Client: My nanobody covers a largely helical face of the sulfurtransferase TusA, along with an adjoining loop.

The target sequence is: MSMQVAKTLDLKGLSCPLPIVKTAQAIKELASGQLIEALATDPGSVADFNAWCRSTGNELVEQTEQDGVFRFVIRKK

The starting nanobody is: EVQLAESGGGLVEPGGSLRLSCAASGRVSSVFSVGWGRQAPGKQRELVATILFYGRIHYVDSVKGRFTISRDNAKNTVYLQMNSLKPEDTAVYYCNAFTFDPEDDLRESWGQGTQVTVSS

Structure prediction before any mutation:
């Protein structure tokens, strides 16, 4: 079975700290174990999502980049 | 929640410097990010400098190399050192914080603002 995300956030065009702040707000709506997908264009988001996941216990399951868009898939702890 | 109080604004000539201070009180341990925004006359408020709780710092391009944000954790105070000021920097500067409360609710807080005027 492919992974199914519960919610996808379009954060393209947003700058620090908005991509991570909006993701942190949205993930509260999810149940433990569910996935949220975030699409961002700010290169600083790579460090932000990694650090945020490490400090909160949420799992960064996927991180990819295509055509200047960074894609993060995060599992709520 | 967190309370924010700014100081340090004033009138300065182009090329001059100012240092803004933002004292934070209340539930400061819940701070996710703290920083500075500004609102020029007739413009929307914009964030210009931010420190994340894990230490990452971000500046908008228009202030890079001229503004420096820093934090004194012992005093729960955030500073904005503004050098090489231009008339375009004229604005009300606001301290900003994003915090998470015990229920993991995200909250945004702004201070009262301090006027910075750069004029000959």
């Amino acid at each position: 079975m492919s992974m199914q995300v519960a919610k996808t956030l379009d954060l393209k065009g947003l700058s620090c700290p908005l991509p991570i702040v909006k993701t942190a707000q949205a993930i509260k709506e999810l149940a433990s174990g569910q996935l949220i997908e975030a699409l961002a264009t700010d290169p600083g988001s790579v460090a932000d999502f990694n650090a945020w996941c490490r400090s909160t216990g949420n799992e960064l399951v996927e991180q990819t980049e295509q055509d200047g868009v960074f894609r993060f898939v995060i599992r709520k702890k | 929640e967190v309370q924010l109080a700014e100081s340090g604004g004033g009138l300065v000539e182009p090329g001059g410097s100012l240092r803004l201070s933002c004292a934070a009180s209340g539930r400061v341990s819940s701070v996710f990010s703290v920083g500075w925004g500004r609102q020029a006359p007739g413009k929307q408020r914009e964030l210009v400098a931010t420190i994340l709780f894990y230490g990452r710092i971000h500046y908008v391009d228009s202030v890079k190399g001229r503004f420096t944000i820093s934090r004194d954790n012992a005093k729960n105070t955030v500073y904005l050192q503004m050098n090489s000021l231009k008339p375009e920097d004229t604005a009300v500067y606001y301290c900003n914080a994003f915090t998470f409360d015990p229920e993991d609710d995200l909250r945004e807080s702004w201070g009262q603002g301090t006027q910075v005027t750069v004029s000959s």

How does it sit on that surface?

Consultant: CDR1 lies on the target's hydrophobic Ile20, Val21 and Trp52, CDR2 gathers around Asp48, and CDR3 runs from Pro17 to Lys28. Numbering is sequential along each chain, with no antibody scheme. The structures and effects all come from a model that predicts and scores interfaces, and none is confirmed by experiment.

Client: What does F98I do in the nanobody's CDR3?

Consultant: It is level with the start by the score, so the start remains the current lead. Phe98 rests on the target's Pro17 and Val21, while the smaller isoleucine reaches only Val21. That contact with Pro17 seems dispensable.

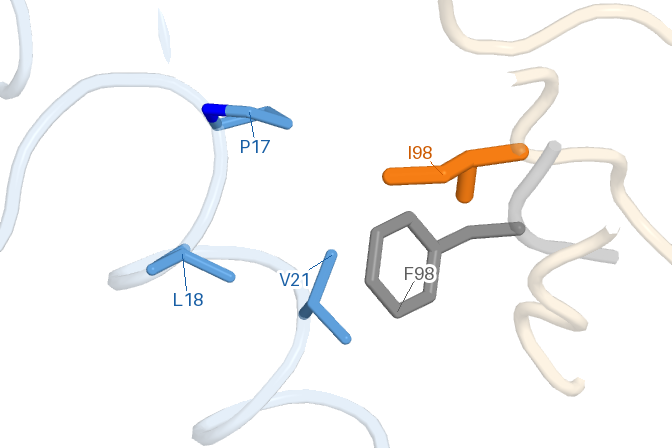
F98I beside the target's Pro17, Leu18 and Val21, with the old side chain gray, the new one orange and target residues blue. In every panel, a dashed line is a polar contact in that particular model; the discussion ignores those that don't recur across predictions.

Client: And Y54F, in CDR2?

Consultant: This design is predicted to bind far more tightly and becomes the current lead. Tyr54 hydrogen-bonds to the target's Asp48 and lies against it and Ala51. Phenylalanine gives up the bond, keeps that packing and adds Ile20 and Trp52, while the binder's His58 now hydrogen-bonds to Asp48. Removing the hydroxyl probably lets the ring settle into hydrophobic surroundings without leaving the acid short of partners.

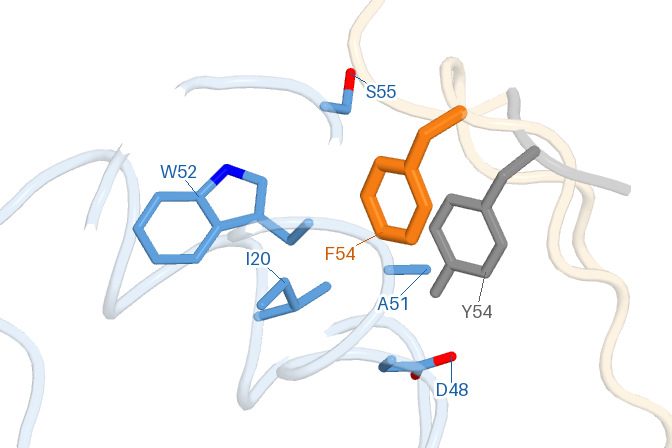
Y54F among the target's Ile20, Asp48, Ala51, Trp52 and Ser55.

Client: What about L52P in the same loop?

Consultant: It is far inferior by the score. The binder's Leu52 touches the target's Ile20, but with proline the model cannot place the nanobody reliably, so there are no new contacts to read. Proline restricts the backbone and lacks an amide hydrogen, which may distort CDR2.

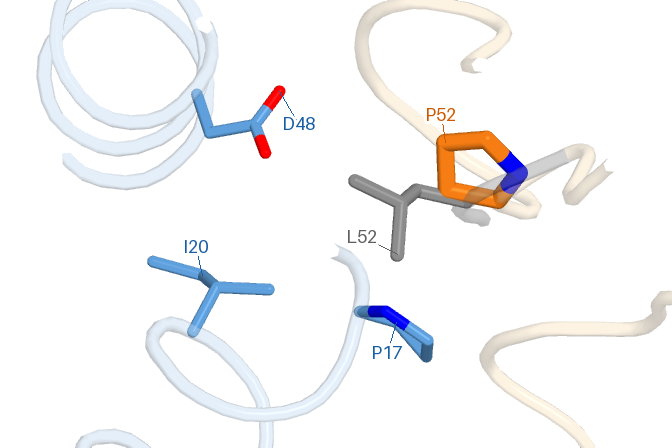
L52P laid onto the earlier pose, near the target's Pro17, Ile20 and Asp48.

Client: How does F98Y compare?

Consultant: Predicted binding is essentially unchanged, and Phe98 stays. Either ring covers the target's Pro17, Leu18 and Val21, and the added hydroxyl finds no hydrogen-bond partner on TusA.

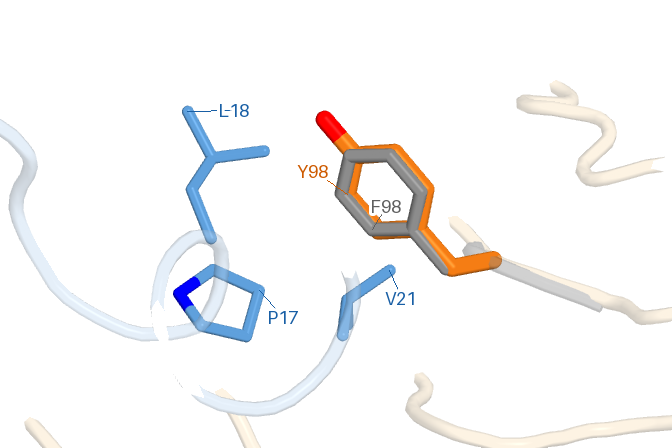
F98Y against the target's Pro17, Leu18 and Val21.

Client: Suppose CDR1 and CDR2 change together, with F32W/F53V?

Consultant: The pair is predicted to bind much more weakly. Trp32 meets the same target residues as Phe32: Ile20, Val21, Ala24 and Trp52. Val53, however, loses the hold Phe53 has on Trp52, and the binder's Leu52 leaves Ile20. The shorter valine may cost packing, or the larger tryptophan may crowd the patch, but the two effects cannot be separated.

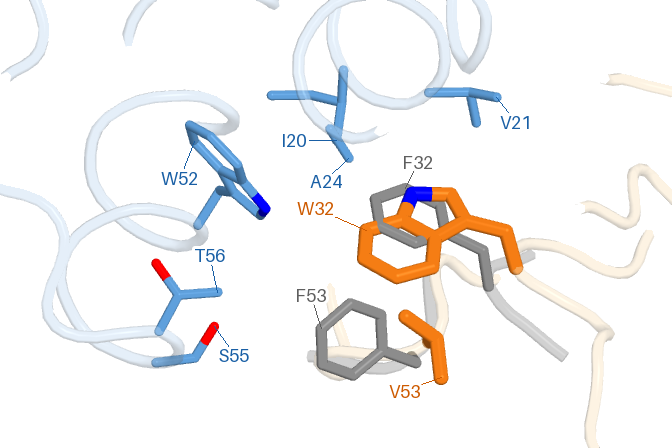
F32W/F53V with the target's Ile20, Val21, Ala24, Trp52, Ser55 and Thr56.

Client: What happens with F100Q in CDR3?

Consultant: The score hardly moves, and the current lead stands. Phe100 lies across the target's Ala24, Gln25 and Lys28, whereas glutamine only grazes Lys28. The backbone of the binder's Leu106 gains a hydrogen bond to Gln25, which may compensate. A ring appears unnecessary at position 100.

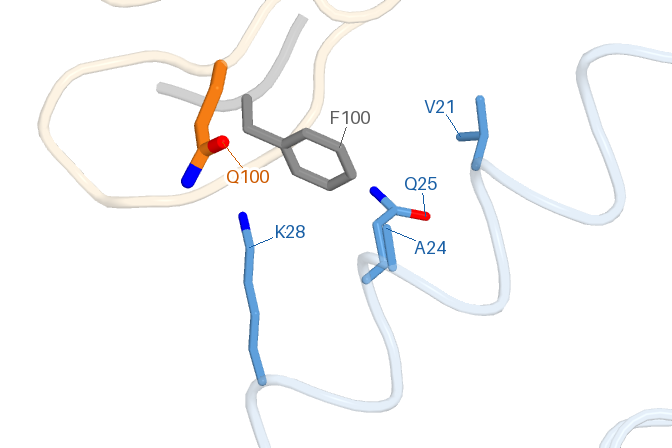
F100Q near the target's Val21, Ala24, Gln25 and Lys28.

Client: And F100I/D105N?

Consultant: That design is superior by the score and takes over as the current lead. Ile100 keeps the phenylalanine's contacts with the target's Ala24, Gln25 and Lys28. Asp105 has no stable partner in the previous lead, and Asn105 just brushes Gln25. A compact side chain may suit this helix, or shedding an unpaired charge may help, but the contacts do little to explain the gain.

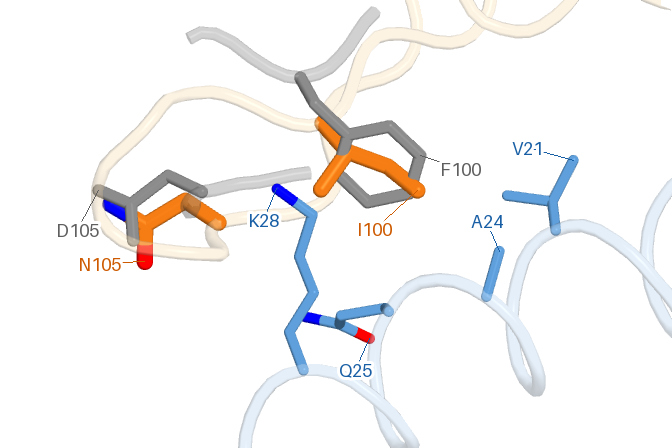
F100I/D105N along the target's Val21, Ala24, Gln25 and Lys28.

Client: What comes of L52V/F54V in CDR2?

Consultant: Predicted binding is far weaker. Phe54 in the current lead spans the target's Ile20, Asp48, Ala51, Trp52 and Ser55, and valine retains only Ala51. Meanwhile the binder's position 52 trades Ile20 for Pro17. Both shortened side chains leave Ile20, so lost hydrophobic packing is a likely cause, though neither mutation is tested alone.

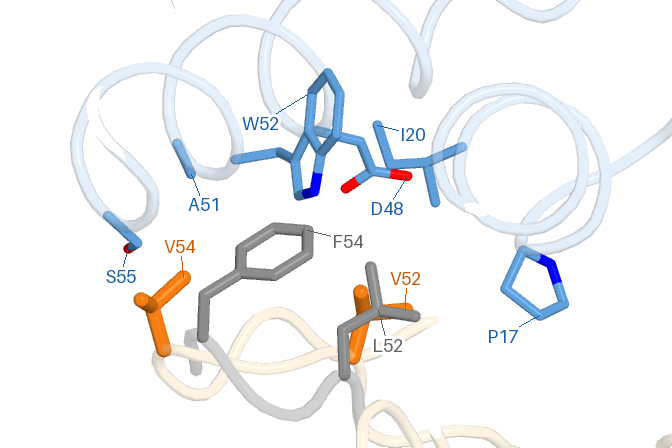
L52V/F54V facing the target's Pro17, Ile20, Asp48, Ala51, Trp52 and Ser55.

Client: How does F98Y fare now that Ile100 and Asn105 are present?

Consultant: Once more it ties by the score and is not kept. Tyrosine sits on the target's Pro17, Leu18 and Val21 just as phenylalanine does, so this patch seems indifferent to the hydroxyl in both backgrounds.

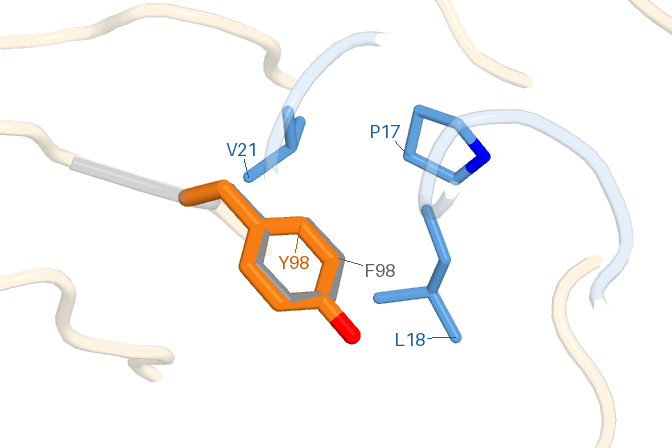
F98Y in the Ile100/Asn105 background, beside the target's Pro17, Leu18 and Val21.

Client: What about L52W/R56Y?

Consultant: By the score, it is greatly inferior. The binder's Arg56 forms a salt bridge with the target's Asp48, and tyrosine replaces this with a neutral hydrogen bond. The binder's new Trp52 adds Pro17 and Asp48 to its contact with Ile20, but Phe54 loses Ile20 and Phe53 loses the target's Trp52. Crowding within CDR2 and the missing charge could both contribute.

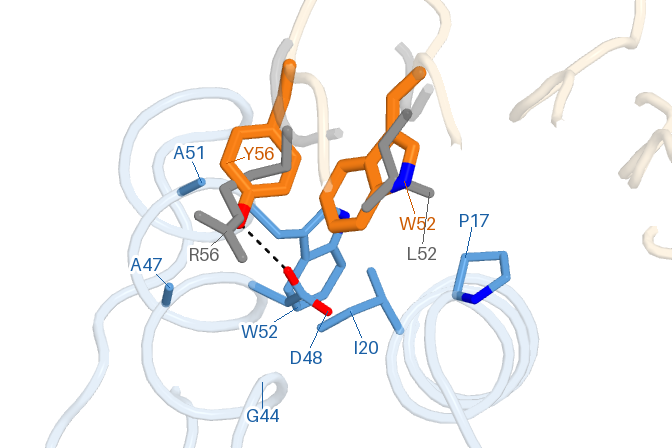
L52W/R56Y near the target's Pro17, Ile20, Gly44, Ala47, Asp48, Ala51 and Trp52.

Client: And F54L on its own?

Consultant: It is predicted to bind far more weakly. Leucine keeps only the target's Ser55, letting go of Ile20, Asp48, Ala51 and Trp52, and neighbouring CDR2 contacts rearrange. Since this is a single mutation, it suggests that hydrophobicity is not enough here and that the site favors the reach and flat face of a ring.

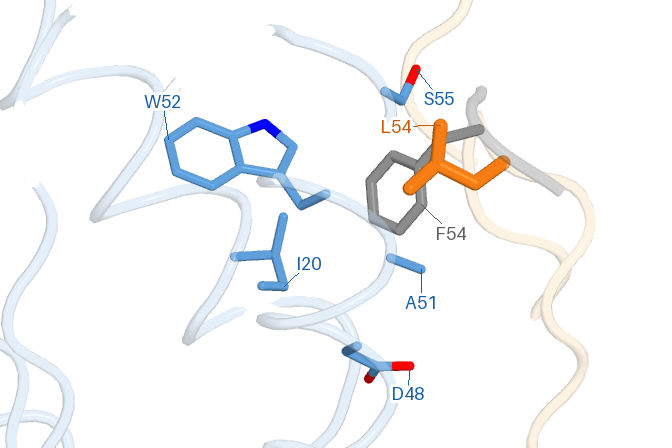
F54L with the target's Ile20, Asp48, Ala51, Trp52 and Ser55.

Client: What does F32Y/F54S give?

Consultant: It gives a design that is inferior by the score. The nanobody shifts, and Ser54 scarcely reaches the target's Ala51. Tyr32 holds Ile20 and gains Pro17, but drops Val21, Ala24 and Trp52. Thinner hydrophobic cover is a plausible cause, although the contacts do not explain why the penalty is milder than for F54L.

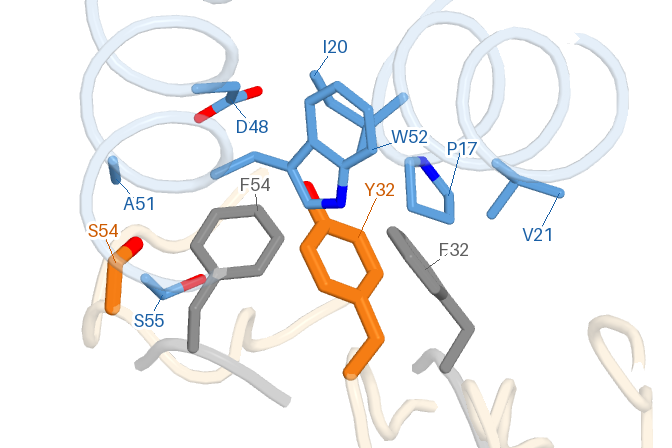
F32Y/F54S around the target's Pro17, Ile20, Val21, Asp48, Ala51, Trp52 and Ser55.

Client: And F32L/F54Y at those same positions?

Consultant: Predicted binding is about equal, so the current lead is retained. In a shifted pose, Leu32 makes only glancing contact with the target's Ala24 and Trp52. Tyr54 lies on Ala47, Asp48 and Ala51 and hydrogen-bonds to both the side chain and backbone of Asp48. Those bonds may offset the lost packing, so the value of the hydroxyl seems to depend on the pose.

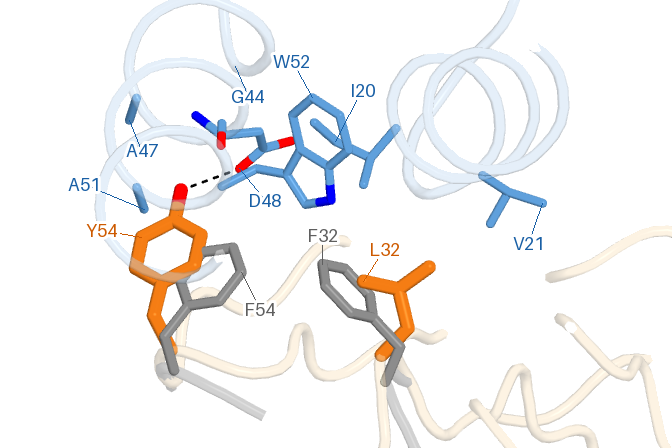
F32L/F54Y near the target's Ile20, Val21, Asp48, Ala51 and Trp52, with the old binder laid onto the new pose.

Client: What if two starting residues return, with F54Y/I100F?

Consultant: That combination is predicted to bind more weakly. Tyr54 regains its hydrogen bond to the target's Asp48 and keeps Ala51 and Trp52, but loses Ile20 and Ser55. Phe100 touches the same residues as isoleucine. The result fits the earlier preference for Phe54, though position 100 may share in the loss.

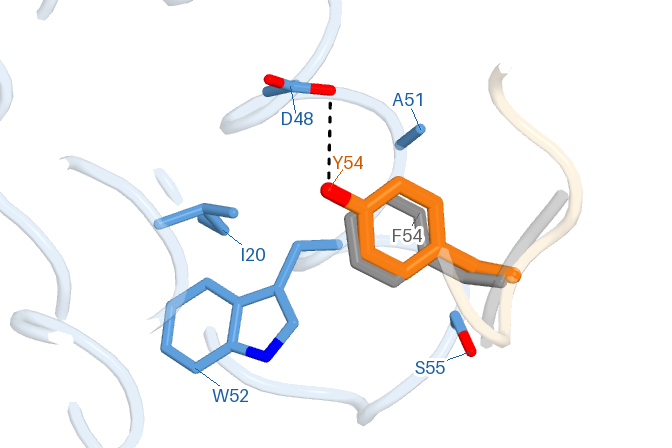
The F54Y mutation among the target's Ile20, Asp48, Ala51, Trp52 and Ser55.

Client: How about H58N in CDR2?

Consultant: The score rates it far inferior. His58 lies against the target's Cys16, Gly44 and Asp48 and hydrogen-bonds to Asp48. Asparagine preserves the bond and the Cys16 contact but loses the other packing, and the binder's Phe32 slips off the target's Trp52. Histidine's ring therefore seems to supply a fit that the hydrogen bond alone cannot.

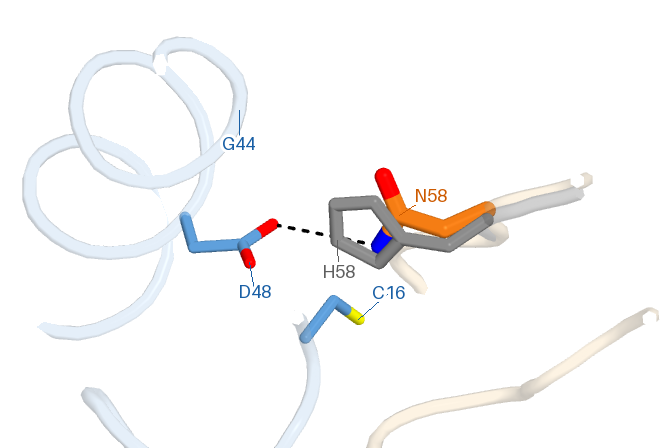
H58N beside the target's Cys16, Gly44 and Asp48.

Client: And D104Y/L106V in CDR3?

Consultant: This design is predicted to bind more tightly and becomes the current lead. Asp104 has a salt bridge to the target's Lys28 and a backbone hydrogen bond to Gln25. Tyrosine gives up both, but packs against Ala24, Ile27, Lys28, Trp52 and Lys76 and hydrogen-bonds to Asn58. The binder's position 106 keeps Gln25 and exchanges Val21 for Ala24. The broader footprint plausibly outweighs an exposed ion pair, but the pose also shifts, and neither mutation can take sole credit.

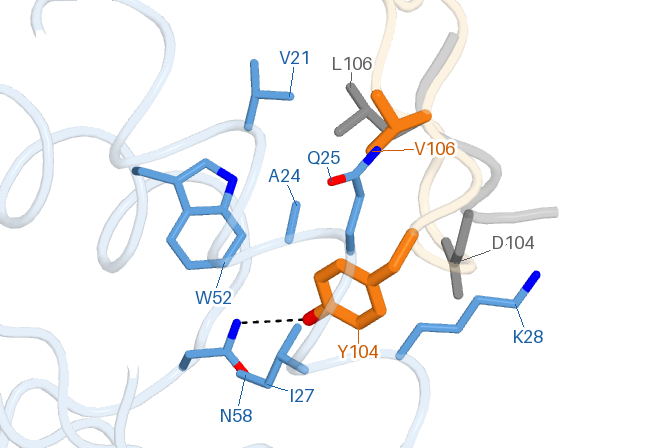
D104Y/L106V near the target's Ala24, Gln25, Ile27, Lys28, Trp52 and Asn58, with the old binder laid onto the new pose.

Client: Which design is best overall?

Consultant: It is that last one, carrying Y54F/F100I/D104Y/D105N/L106V. It is far superior to the start by the score, and its interface is predicted with confidence.

Its sequence is: EVQLAESGGGLVEPGGSLRLSCAASGRVSSVFSVGWGRQAPGKQRELVATILFFGRIHYVDSVKGRFTISRDNAKNTVYLQMNSLKPEDTAVYYCNAFTIDPEYNVRESWGQGTQVTVSS

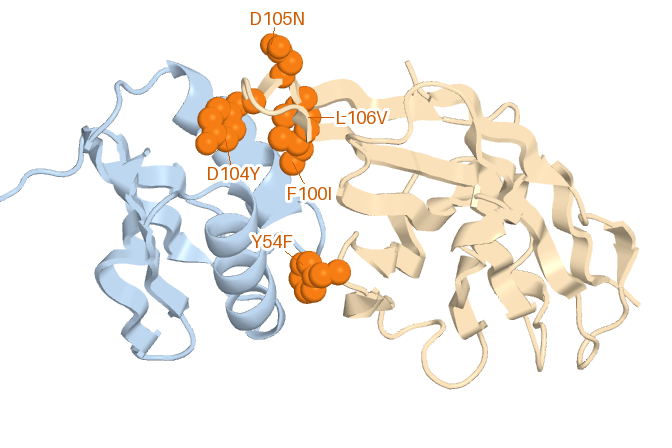
The final complex, with TusA pale blue, the nanobody pale orange and the side chains that differ from the start as orange spheres.

Client: So what does TusA want from a binder?

Consultant: The predictions favor hydrophobic cover over the target's Pro17, Ile20, Val21 and Trp52, supplied here largely by the binder's Phe32 and Phe98. Around the target's Asp48 and Ala51, they favor a ring at binder position 54, preferably phenylalanine, with Arg56 pairing with the acid and His58 lying against the target's Cys16. In CDR3, they favor Tyr104 reaching toward the target's Ile27 and Asn58, compact Ile100 and Val106 on Ala24, and neutral Asn105 hydrogen-bonding to Lys28, though these mutations arrive in pairs.

Binder positions 98 and 100 tolerate some variety, while CDR2 is much less forgiving. There, the predictions argue against proline at 52, a non-aromatic side chain at 54 and asparagine at 58. With less certainty about the individual cause, they also discourage resizing Leu52, shrinking Phe53 or giving up the charge of Arg56.